Biochemist: This site poses a mixed problem. Acidic side chains, an arginine and exposed backbone lie beside a greasy patch, so a binder must answer charge and hydrophobic surface at once. The target is a YheU family protein from Neptunomonas, and the sequence may be one domain of it.

Target sequence: MIVPIESISAEALEGLIEEFVTRDGTDYGYEETPLISRVEQVKKKLKNKEIVVLFNEATDEVNLVLSERLKG

The binder is an antibody Fv, with a heavy chain (HC) and a light chain (LC).

Starting HC and LC: VH: QVQLVQSGAEVKKPGSSVKVSCKTSGGTLTNPYSNWVRQAPGQGPEWMGRVNTDDGDTNYAQKFQGRITITADKSTSTAYMELSSLTSEDTAIYYCARRSNDPSIRGLYYWGQGTLVTVSS VL: QSVLTQPPSASGTPGQRVTISCSGSSSNIGMMGVNWYQHLPGTAPKLLMSSNNKRPSGVPARFSGSKSGTSASLAISGLRSEDEADYYCASIDLHHLMRVFGGGTKLTVL

Structure prediction before any mutation:
């Protein structure tokens, strides 16, 4: 199920985005993309619908997924 | 038969913390989320949050953000809910609850017996 | 204060049919449907109905459910004295990304 991001509260959406960008949890060497920058990149992609919030009713999982991967 | 068994009742003073345990026994569940729900006297149930018992990821209701910590120990099949900065408004029965293995049943099927937490001075 | 709205009480006599209503919003019942719980004093809640009208294993067929728009209904036919309990509707609220409950309906069997 695709969840319209405009129906999600700002607090819930921010928490979801932060969880998503921190999922990797691994340093990429001596320089890292700051968390704030990664969060802003995800917000842009959500706003332009390049990614969507997907709720899986079978698993209770909430994920951010590429819109193009949802085409049948 | 899957069973959720919780720790016993507790009496707490305002400002303290409580930690309630919930052990899953009698089988394995495919949905990894251990949910926590409380019910204060005269009120409806209130979802507090959940933990993914496979990877430790959590989701908390905004009302409890900053005071709640939900964790899981895979080796003992036990989840824990800790609530800090208690007030008398936190007096309630606390439940852990989980979905069944039927993916079409989205409601919380397995419930612990409940843990009464009384907060009084 | 409960996110979902239920009447505080309902009553019926043995053998009758009773319905309990639940009112929500597009962000919960509208999109995600309803679950129903029976709560007997001194016990844990019991899931009676999921996904509007699906009975979990072991729930008698005299319990049934329906949804219309943002509202839902639980029906109990052939009412029995052991059906006297509190009944809660519940849903998943996509606005807050959390599970939400009604305030409950106390069913009295006369």
């Amino acid at each position: 199920m695709i969840v319209p991001i405009e129906s999600i509260s700002a607090e819930a959406l921010e928490g979801l985005i932060e969880e998503f960008v921190t999922r990797d949890g691994t340093d990429y060497g001596y320089e890292e993309t700051p968390l704030i920058s990664r969060v802003e990149q995800v917000k842009k992609k959500l706003k332009n619908k390049e990614i969507v919030v997907l709720f899986n009713e079978a698993t209770d999982e909430v994920n951010l997924v590429l819109s193009e991967r949802l085409k049948g | 038969q899957v069973q959720l068994v919780q720790s016993g009742a507790e009496v707490k003073k305002p400002g303290s913390s409580v930690k309630v345990s919930c052990k899953t026994s009698g089988g394995t569940l495919t949905n990894p989320y251990s949910n926590w729900v409380r019910q204060a006297p005269g009120q409806g149930p209130e979802w507090m949050g959940r933990v993914n018992t496979d990877d430790g990821d959590t989701n908390y209701a905004q009302k409890f953000q900053g005071r709640i910590t939900i964790t899981a120990d895979k080796s003992t099949s036990t989840a824990y809910m800790e609530l800090s900065s208690l007030t008398s408004e936190d007096t309630a029965i606390y439940y852990c609850a989980r979905r069944s293995n039927d993916p079409s049943i989205r409601g919380l099927y397995y419930w612990g017996q409940g843990t009464l937490v009384t907060v009084s001075s | 204060q409960s996110v979902l709205t239920q009447p505080p009480s309902a009553s019926g006599t043995p053998g009758q049919r009773v319905t309990i209503s639940c009112s929500g919003s597009s962000s919960n019942i509208g999109m995600m449907g309803v679950n129903w719980y029976q709560h007997l004093p001194g016990t844990a809640p019991k899931l009676l109905m999921s996904s509007n009208n699906k009975r979990p294993s072991g729930v008698p067929a005299r319990f049934s459910g329906s949804k219309s728009g943002t509202s839902a209904s639980l029906a109990i036919s052939g009412l029995r004295s052991e059906d006297e309990a509190d009944y809660y509707c519940a849903s998943i609220d996509l606005h807050h990304l959390m599970r939400v409950f009604g305030g409950g309906t106390k069913l009295t069997v006369l």

Structural biologist: Residues are numbered sequentially along each chain. The structures and the binding outcomes are both computational estimates; nobody has measured them. The target's Glu57, Asp60 and Glu61 supply much of the acidity, while Val3, Ile8, Ala12 and Phe55 supply grease. Each step is compared with the best design so far, the parent sequence.

Biochemist: Begin with CDR-L3, one of the antigen-binding loops. True or false: relative to the parent sequence, alanine in place of LC Leu94 would favor binding to the target.

Structural biologist: False; binding is predicted to be about the same, so the parent sequence stays. Leu94 packs against the target's Val3, whereas Ala94 only grazes Val3, Ser7 and Ile8. A small hydrophobic side chain seems to be enough here. HC Arg50 also picks up a salt bridge with the target's Glu61, while HC Arg99 loses its own with Asp60.

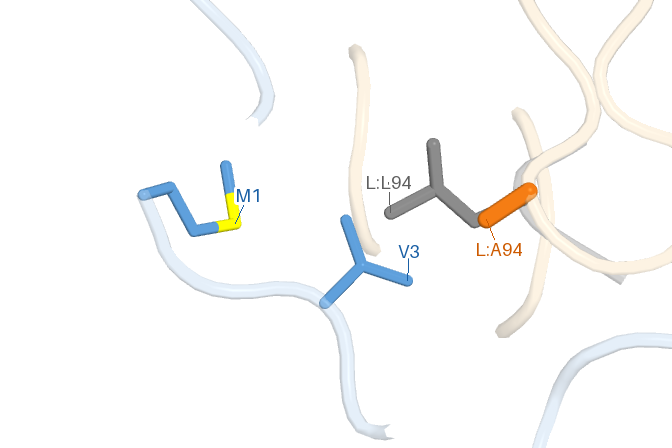
Close-up of alanine in place of LC Leu94, with the old side chain gray, the new one orange and the target's Met1 and Val3 blue. These views use one predicted model apiece and draw its polar contacts as dashes; the text goes by what most predictions agree on, which may be fewer bonds.

Biochemist: Next, CDR-H3. I'm worried that glycine in place of HC Arg106 might wreck binding. Should I be?

Structural biologist: Yes, binding is predicted to worsen, and the replacement is dropped. In the parent sequence, Arg106 packs on the target's Glu57 and forms a salt bridge with it. Glycine has no side chain to do either, which probably explains the loss. The variant's own pose is too uncertain to read.

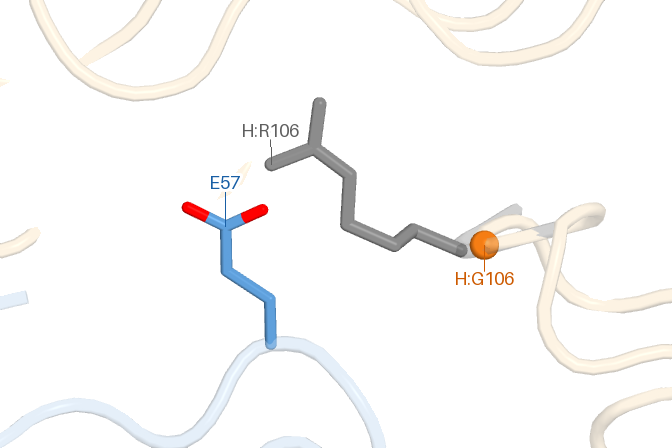
Close-up of glycine in place of HC Arg106, with the target's Glu57.

Biochemist: Back to CDR-L3. If you have time, could you check whether asparagine in place of LC Leu94 gives the target a stronger partner than the parent sequence?

Structural biologist: No, a weaker one is predicted, so leucine stays. Leu94 rests on the target's Val3. Asparagine is about as large but polar, a likely mismatch for that hydrophobic neighbor. Its contacts can't be read, because the model doesn't settle on a trustworthy pose.

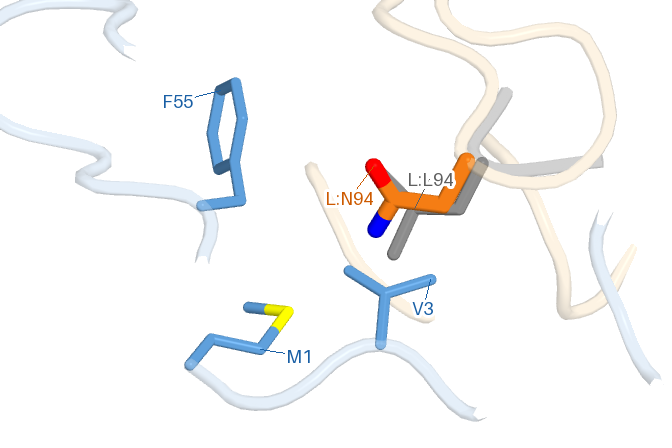
Close-up of asparagine in place of LC Leu94, with the target's Met1, Val3 and Phe55.

Biochemist: Same position. True or false: glycine in place of LC Leu94 would favor binding, relative to the parent sequence.

Structural biologist: False; it is predicted to disfavor binding, and leucine remains. Glycine gives up the side chain that meets the target's Val3. Since alanine holds level there, even a small hydrophobic group may be worth having. Again, the new pose is unreliable.

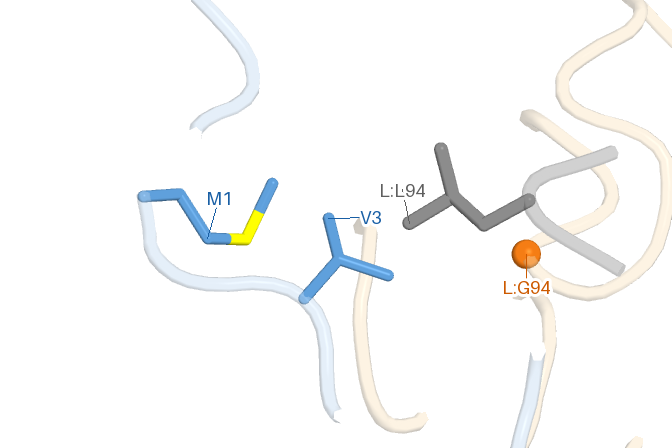
Close-up of glycine in place of LC Leu94, with the target's Met1 and Val3.

Biochemist: Now CDR-H1. I'm worried that phenylalanine in place of HC Tyr33 might wreck binding. Should I be?

Structural biologist: No, it is expected to enhance binding, and by a large margin. Phe33 is carried forward. Tyr33 has only slight contact with the target's Thr59 and Glu61; Phe33 packs on both. HC Arg50 shifts as well, gaining a salt bridge with Glu61, and HC Asp57 no longer sits near the like-charged Glu19. The fuller packing may help, but these changes arrive together and can't be ranked.

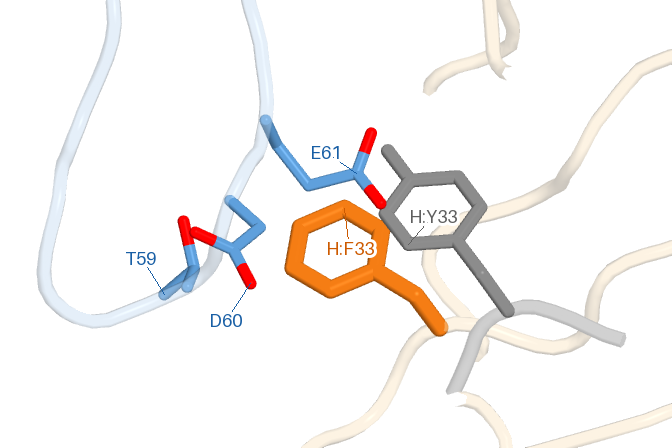
Close-up of phenylalanine in place of HC Tyr33, with the target's Thr59, Asp60 and Glu61.

Biochemist: Over to CDR-L1. If you have time, could you check whether leucine in place of LC Met31 gives the target a stronger partner than the parent sequence?

Structural biologist: No, a much weaker one is predicted, so methionine stays. Met31 packs on the target's Met1. Leucine is hydrophobic too, and no confident model of the variant exists, so the contacts don't explain so large a drop.

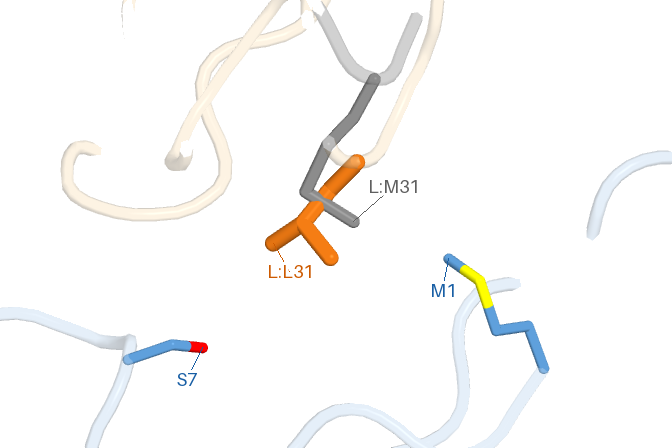
Close-up of leucine in place of LC Met31, with the target's Met1 and Ser7.

Biochemist: Here is a pair, in CDR-H1 and CDR-L3. True or false: arginine in place of HC Asn35 together with tryptophan in place of LC Leu94 would favor binding, relative to the parent sequence.

Structural biologist: False; the pair is predicted to disfavor binding, and neither is kept. Asn35 hardly meets the target's Glu61, while Arg35 forms a salt bridge with it and hydrogen-bonds to the backbone of Thr59. Leu94 packs on Phe55; Trp94 packs on Val3, Phe55 and Val62. So both residues gain contacts, yet the ranking falls. HC Arg50 loses its hydrogen bonds to Asn63 and the Val62 backbone, perhaps part of the cost. The step can't say which replacement does the harm.

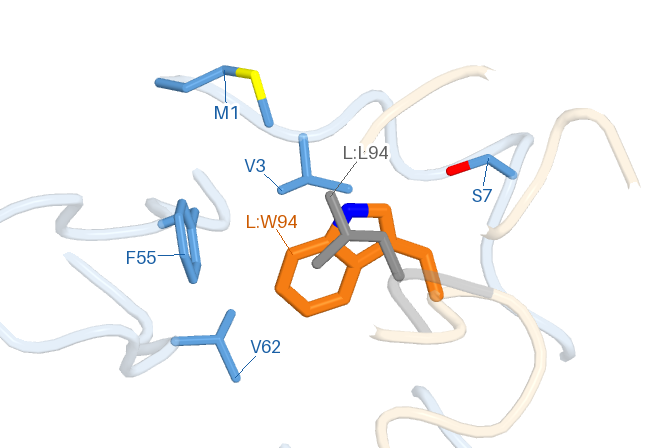
Close-up of tryptophan in place of LC Leu94, with the target's Met1, Val3, Ser7, Phe55 and Val62.

Biochemist: Another pair, in the same two loops. I'm worried that histidine in place of HC Asn31 with phenylalanine in place of LC His95 might wreck binding. Should I be?

Structural biologist: Yes, binding is predicted to worsen sharply, and both are dropped. Asn31 has only light contact with the target's Thr59. His95 does more: its side chain hydrogen-bonds to the backbone of Ser7 and Ser9, and its own backbone bonds to Ser9's. Phenylalanine can't supply those side-chain hydrogen bonds, a plausible cause, though the two replacements weren't separated and the new pose is unclear.

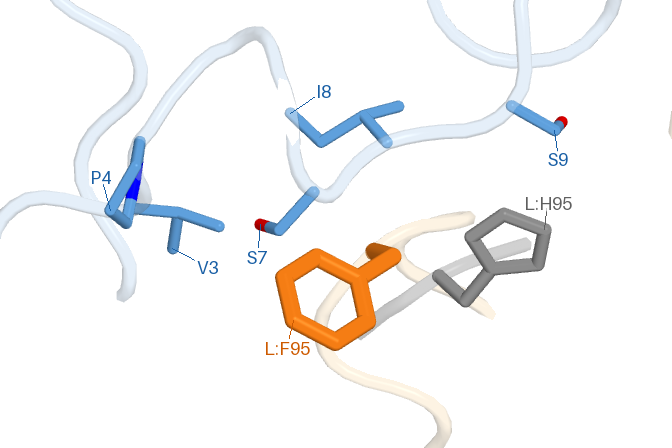
Close-up of phenylalanine in place of LC His95, laid onto the earlier design's pose, with the target's Val3, Pro4, Ser7, Ile8 and Ser9.

Biochemist: Now CDR-H2 and CDR-L1. If you have time, could you check whether lysine in place of HC Asp57 plus isoleucine in place of LC Met32 gives the target a stronger partner than the parent sequence?

Structural biologist: No, a roughly equivalent one is predicted, so neither is carried forward. Asp57 has a salt bridge with the target's Arg23; Lys57 forms one with Glu19 instead. Met32 packs on Phe55, and Ile32 on Phe55 and Met1. Trading one ion pair for another may explain the near tie, though HC Arg50 also loses its salt bridge with Glu61.

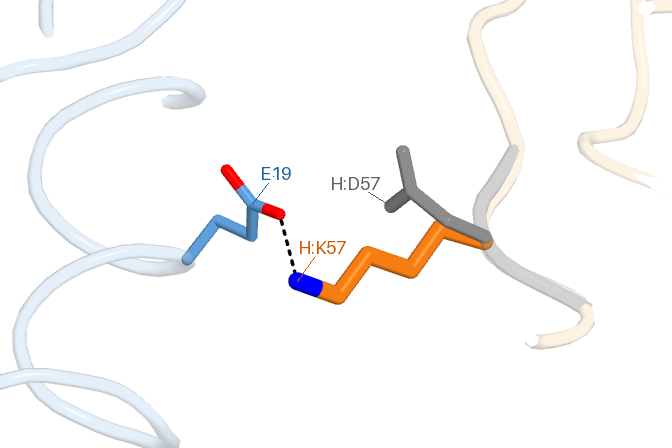
Close-up of lysine in place of HC Asp57, with the old binder laid onto the new pose and the target's Glu19.

Biochemist: Next, both CDR3 loops. True or false: leucine in place of HC Arg99 together with tryptophan in place of LC Leu97 would favor binding, relative to the parent sequence.

Structural biologist: False; the pair is predicted to disfavor binding strongly, and both are rejected. Arg99 forms a salt bridge with the target's Asp60 and hydrogen-bonds to the backbone of Ala58 and Thr59. Leu97 packs on Ile8, Ala12, Leu16 and Val62. Leucine can't replace arginine's charge, and tryptophan may be too big for its spot. The blame can't be divided, and the variant has no dependable pose.

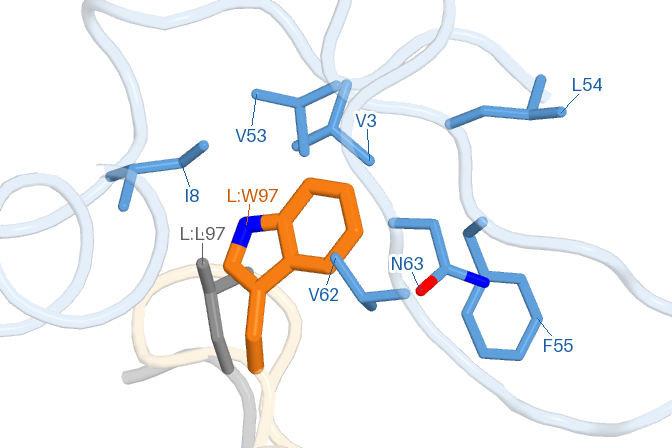
Close-up of tryptophan in place of LC Leu97, laid onto the earlier design's pose, with the target's Val3, Ile8, Val53, Leu54, Phe55, Val62 and Asn63.

Biochemist: Back to the heavy chain, CDR-H1 and CDR-H2. I'm worried that tyrosine in place of HC Phe33 with lysine in place of HC Asp57 might wreck binding. Should I be?

Structural biologist: No, the pair is predicted to enhance binding, and both are carried forward. Phe33 packs on the target's Thr59 and Glu61; Tyr33 keeps Glu61 and adds a hydrogen bond to it. Asp57 pairs with Arg23, while Lys57 forms a salt bridge with Glu61 and hydrogen-bonds to Asn63 and the Val62 backbone. A positive charge facing Glu61 probably helps, but the gain belongs to the pair.

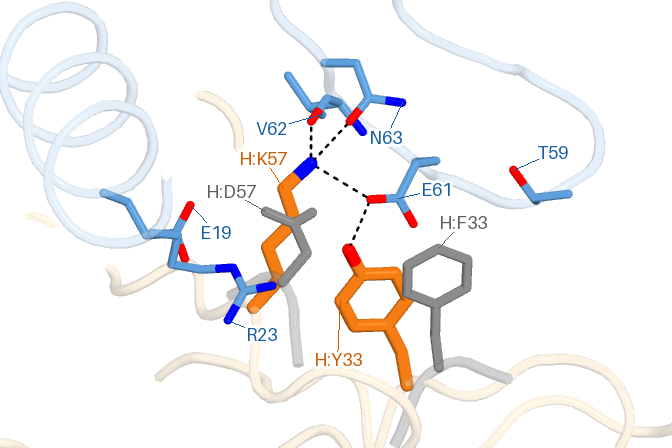
Close-up of tyrosine in place of HC Phe33 and lysine in place of HC Asp57, with the target's Glu19, Arg23, Thr59, Glu61, Val62 and Asn63.

Biochemist: Same two loops. If you have time, could you check whether isoleucine in place of HC Tyr33 plus tyrosine in place of HC Arg50 gives the target a stronger partner than the parent sequence?

Structural biologist: Yes, a stronger partner is predicted, and both are carried forward. Tyr33 packs on and hydrogen-bonds to the target's Glu61; Ile33 packs on Glu61 and Thr59. Arg50 bonds to the Asp60 backbone, whereas Tyr50 packs on Glu61 and bonds to the Val62 backbone. Lys57 loses its salt bridge with Glu61, so the gain may come from better packing, with the credit shared.

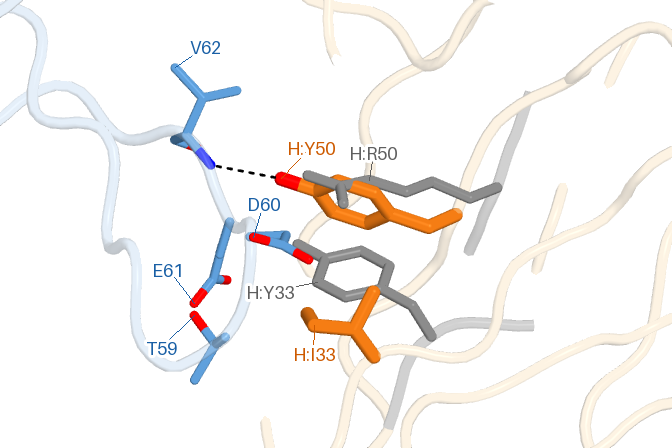
Close-up of tyrosine in place of HC Arg50 and isoleucine in place of HC Tyr33, with the target's Thr59, Asp60, Glu61 and Val62.

Biochemist: Position 33 again. True or false: arginine in place of HC Ile33 would favor binding, relative to the parent sequence.

Structural biologist: False; it is predicted to disfavor binding strongly, and isoleucine stays. Ile33 packs on the target's Thr59 and Glu61. Arg33 keeps that packing and adds a salt bridge with Glu61 and a hydrogen bond to the Thr59 backbone. The contacts therefore don't explain the fall. One possibility is that placing a charge here costs more than the new bonds return.

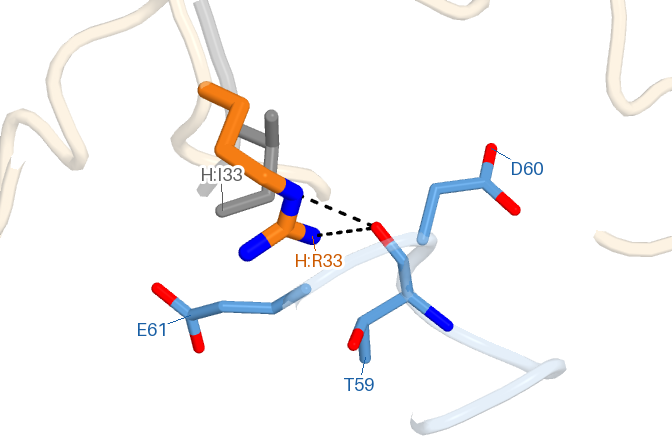
Close-up of arginine in place of HC Ile33, with the target's Thr59, Asp60 and Glu61.

Biochemist: A pair in CDR-H1 and CDR-L3. I'm worried that proline in place of HC Ile33 with isoleucine in place of LC Leu97 might wreck binding. Should I be?

Structural biologist: No, it seems to leave predicted binding about where it was, and the parent sequence stands. Ile33 touches the target's Thr59 and Glu61; Pro33 keeps only Glu61. Leu97 packs on Ile8, Ala12 and Val62, and Ile97 adds Leu16. Leucine and isoleucine are alike in size and greasiness, so that swap may be mild, but a loss and a gain could also be cancelling.

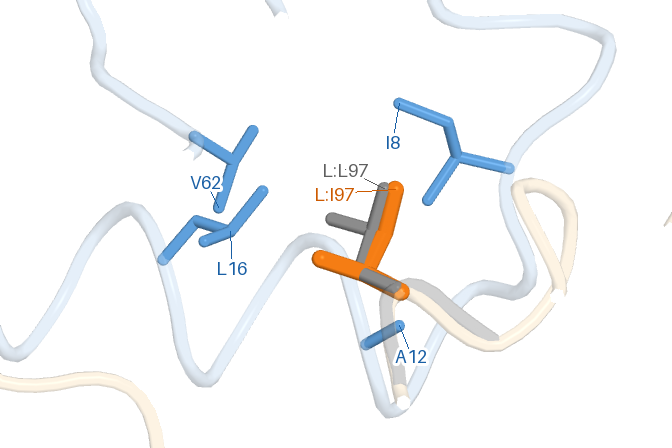
Close-up of isoleucine in place of LC Leu97, with the target's Ile8, Ala12, Leu16 and Val62.

Biochemist: Now CDR-H2. If you have time, could you check whether arginine in place of HC Tyr50 gives the target a stronger partner than the parent sequence?

Structural biologist: No, a weaker one is predicted, so tyrosine stays. Tyr50 packs on the target's Glu61 and hydrogen-bonds to the Val62 backbone. Arg50 turns to Asp60 instead, packing on it and bonding to its backbone, and HC Lys57 loses its hydrogen bond to Asn63. Losing tyrosine's own contacts is the likeliest cost.

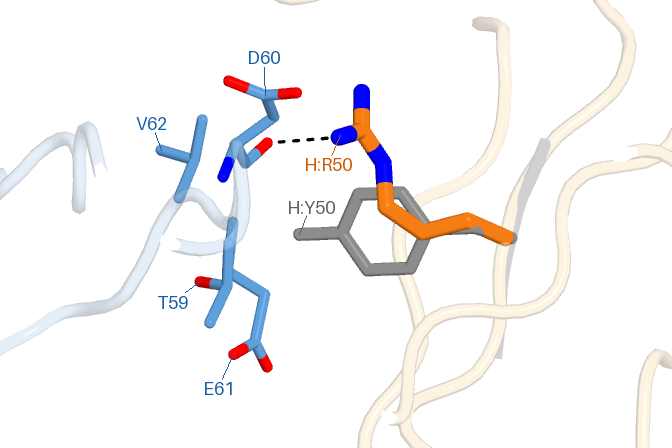
Close-up of arginine in place of HC Tyr50, with the target's Thr59, Asp60, Glu61 and Val62.

Biochemist: Same loop. True or false: tryptophan in place of HC Tyr50 together with aspartate in place of HC Asn59 would favor binding, relative to the parent sequence.

Structural biologist: False; the pair is predicted to disfavor binding, and neither is kept. Trp50 still packs on the target's Glu61 but loses tyrosine's hydrogen bond to the Val62 backbone, a possible reason. Asn59 and Asp59 alike make only faint contact with Val62. Aspartate does add negative charge to an acidic site, so the fault can't be assigned.

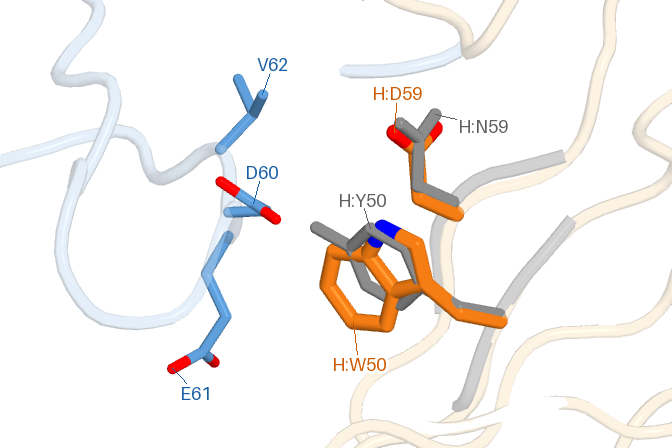
Close-up of tryptophan in place of HC Tyr50 and aspartate in place of HC Asn59, with the target's Asp60, Glu61 and Val62.

Biochemist: Where does that leave the overall best?

Structural biologist: It is the parent sequence with Ile33, Tyr50 and Lys57 in HC and an unchanged LC, predicted to bind far better than the start.

Final HC and LC: VH: QVQLVQSGAEVKKPGSSVKVSCKTSGGTLTNPISNWVRQAPGQGPEWMGYVNTDDGKTNYAQKFQGRITITADKSTSTAYMELSSLTSEDTAIYYCARRSNDPSIRGLYYWGQGTLVTVSS VL: QSVLTQPPSASGTPGQRVTISCSGSSSNIGMMGVNWYQHLPGTAPKLLMSSNNKRPSGVPARFSGSKSGTSASLAISGLRSEDEADYYCASIDLHHLMRVFGGGTKLTVL

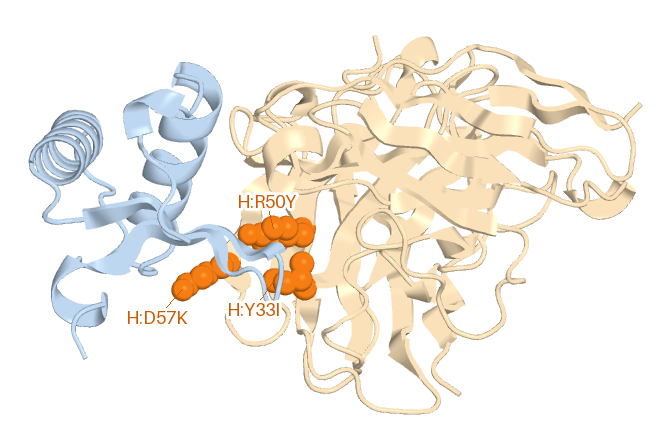
The whole final complex, with the target pale blue, the binder pale orange and the side chains that differ from the start as orange spheres.

Biochemist: What does this target want from a binder?

Structural biologist: At HC 33, the predictions favor an uncharged side chain that packs on the target's Thr59 and Glu61. Phenylalanine clearly beats tyrosine in the starting background, and isoleucine wins alongside Tyr50; arginine is strongly disfavored despite its salt bridge. At HC 50, they favor tyrosine, which reaches both Glu61 and the Val62 backbone. Arginine alone is worse there, and so is tryptophan when paired with Asp59.

Lysine at HC 57 suits the acidic surface, but less certainly: it merely ties in one pair and wins in another. Arginine at HC 106 is worth keeping near Glu57 and Asp60. HC Arg99 probably is too, though it was only tested in a pair.

Biochemist: And the light chain?

Structural biologist: It covers the greasy side. Position 94 should stay hydrophobic against Val3: alanine is tolerated, while asparagine and glycine are not. Tryptophan there failed only in company, so it remains open. Leucine suits position 97, and isoleucine may. Keep Met31, even though its advantage over leucine is unexplained, and keep His95 for its hydrogen bonds to Ser7 and Ser9, with the caution that it too was tested only in a pair.

What to avoid is losing side chains that already grip the target, putting polar groups against Val3, and assuming that an added salt bridge must help.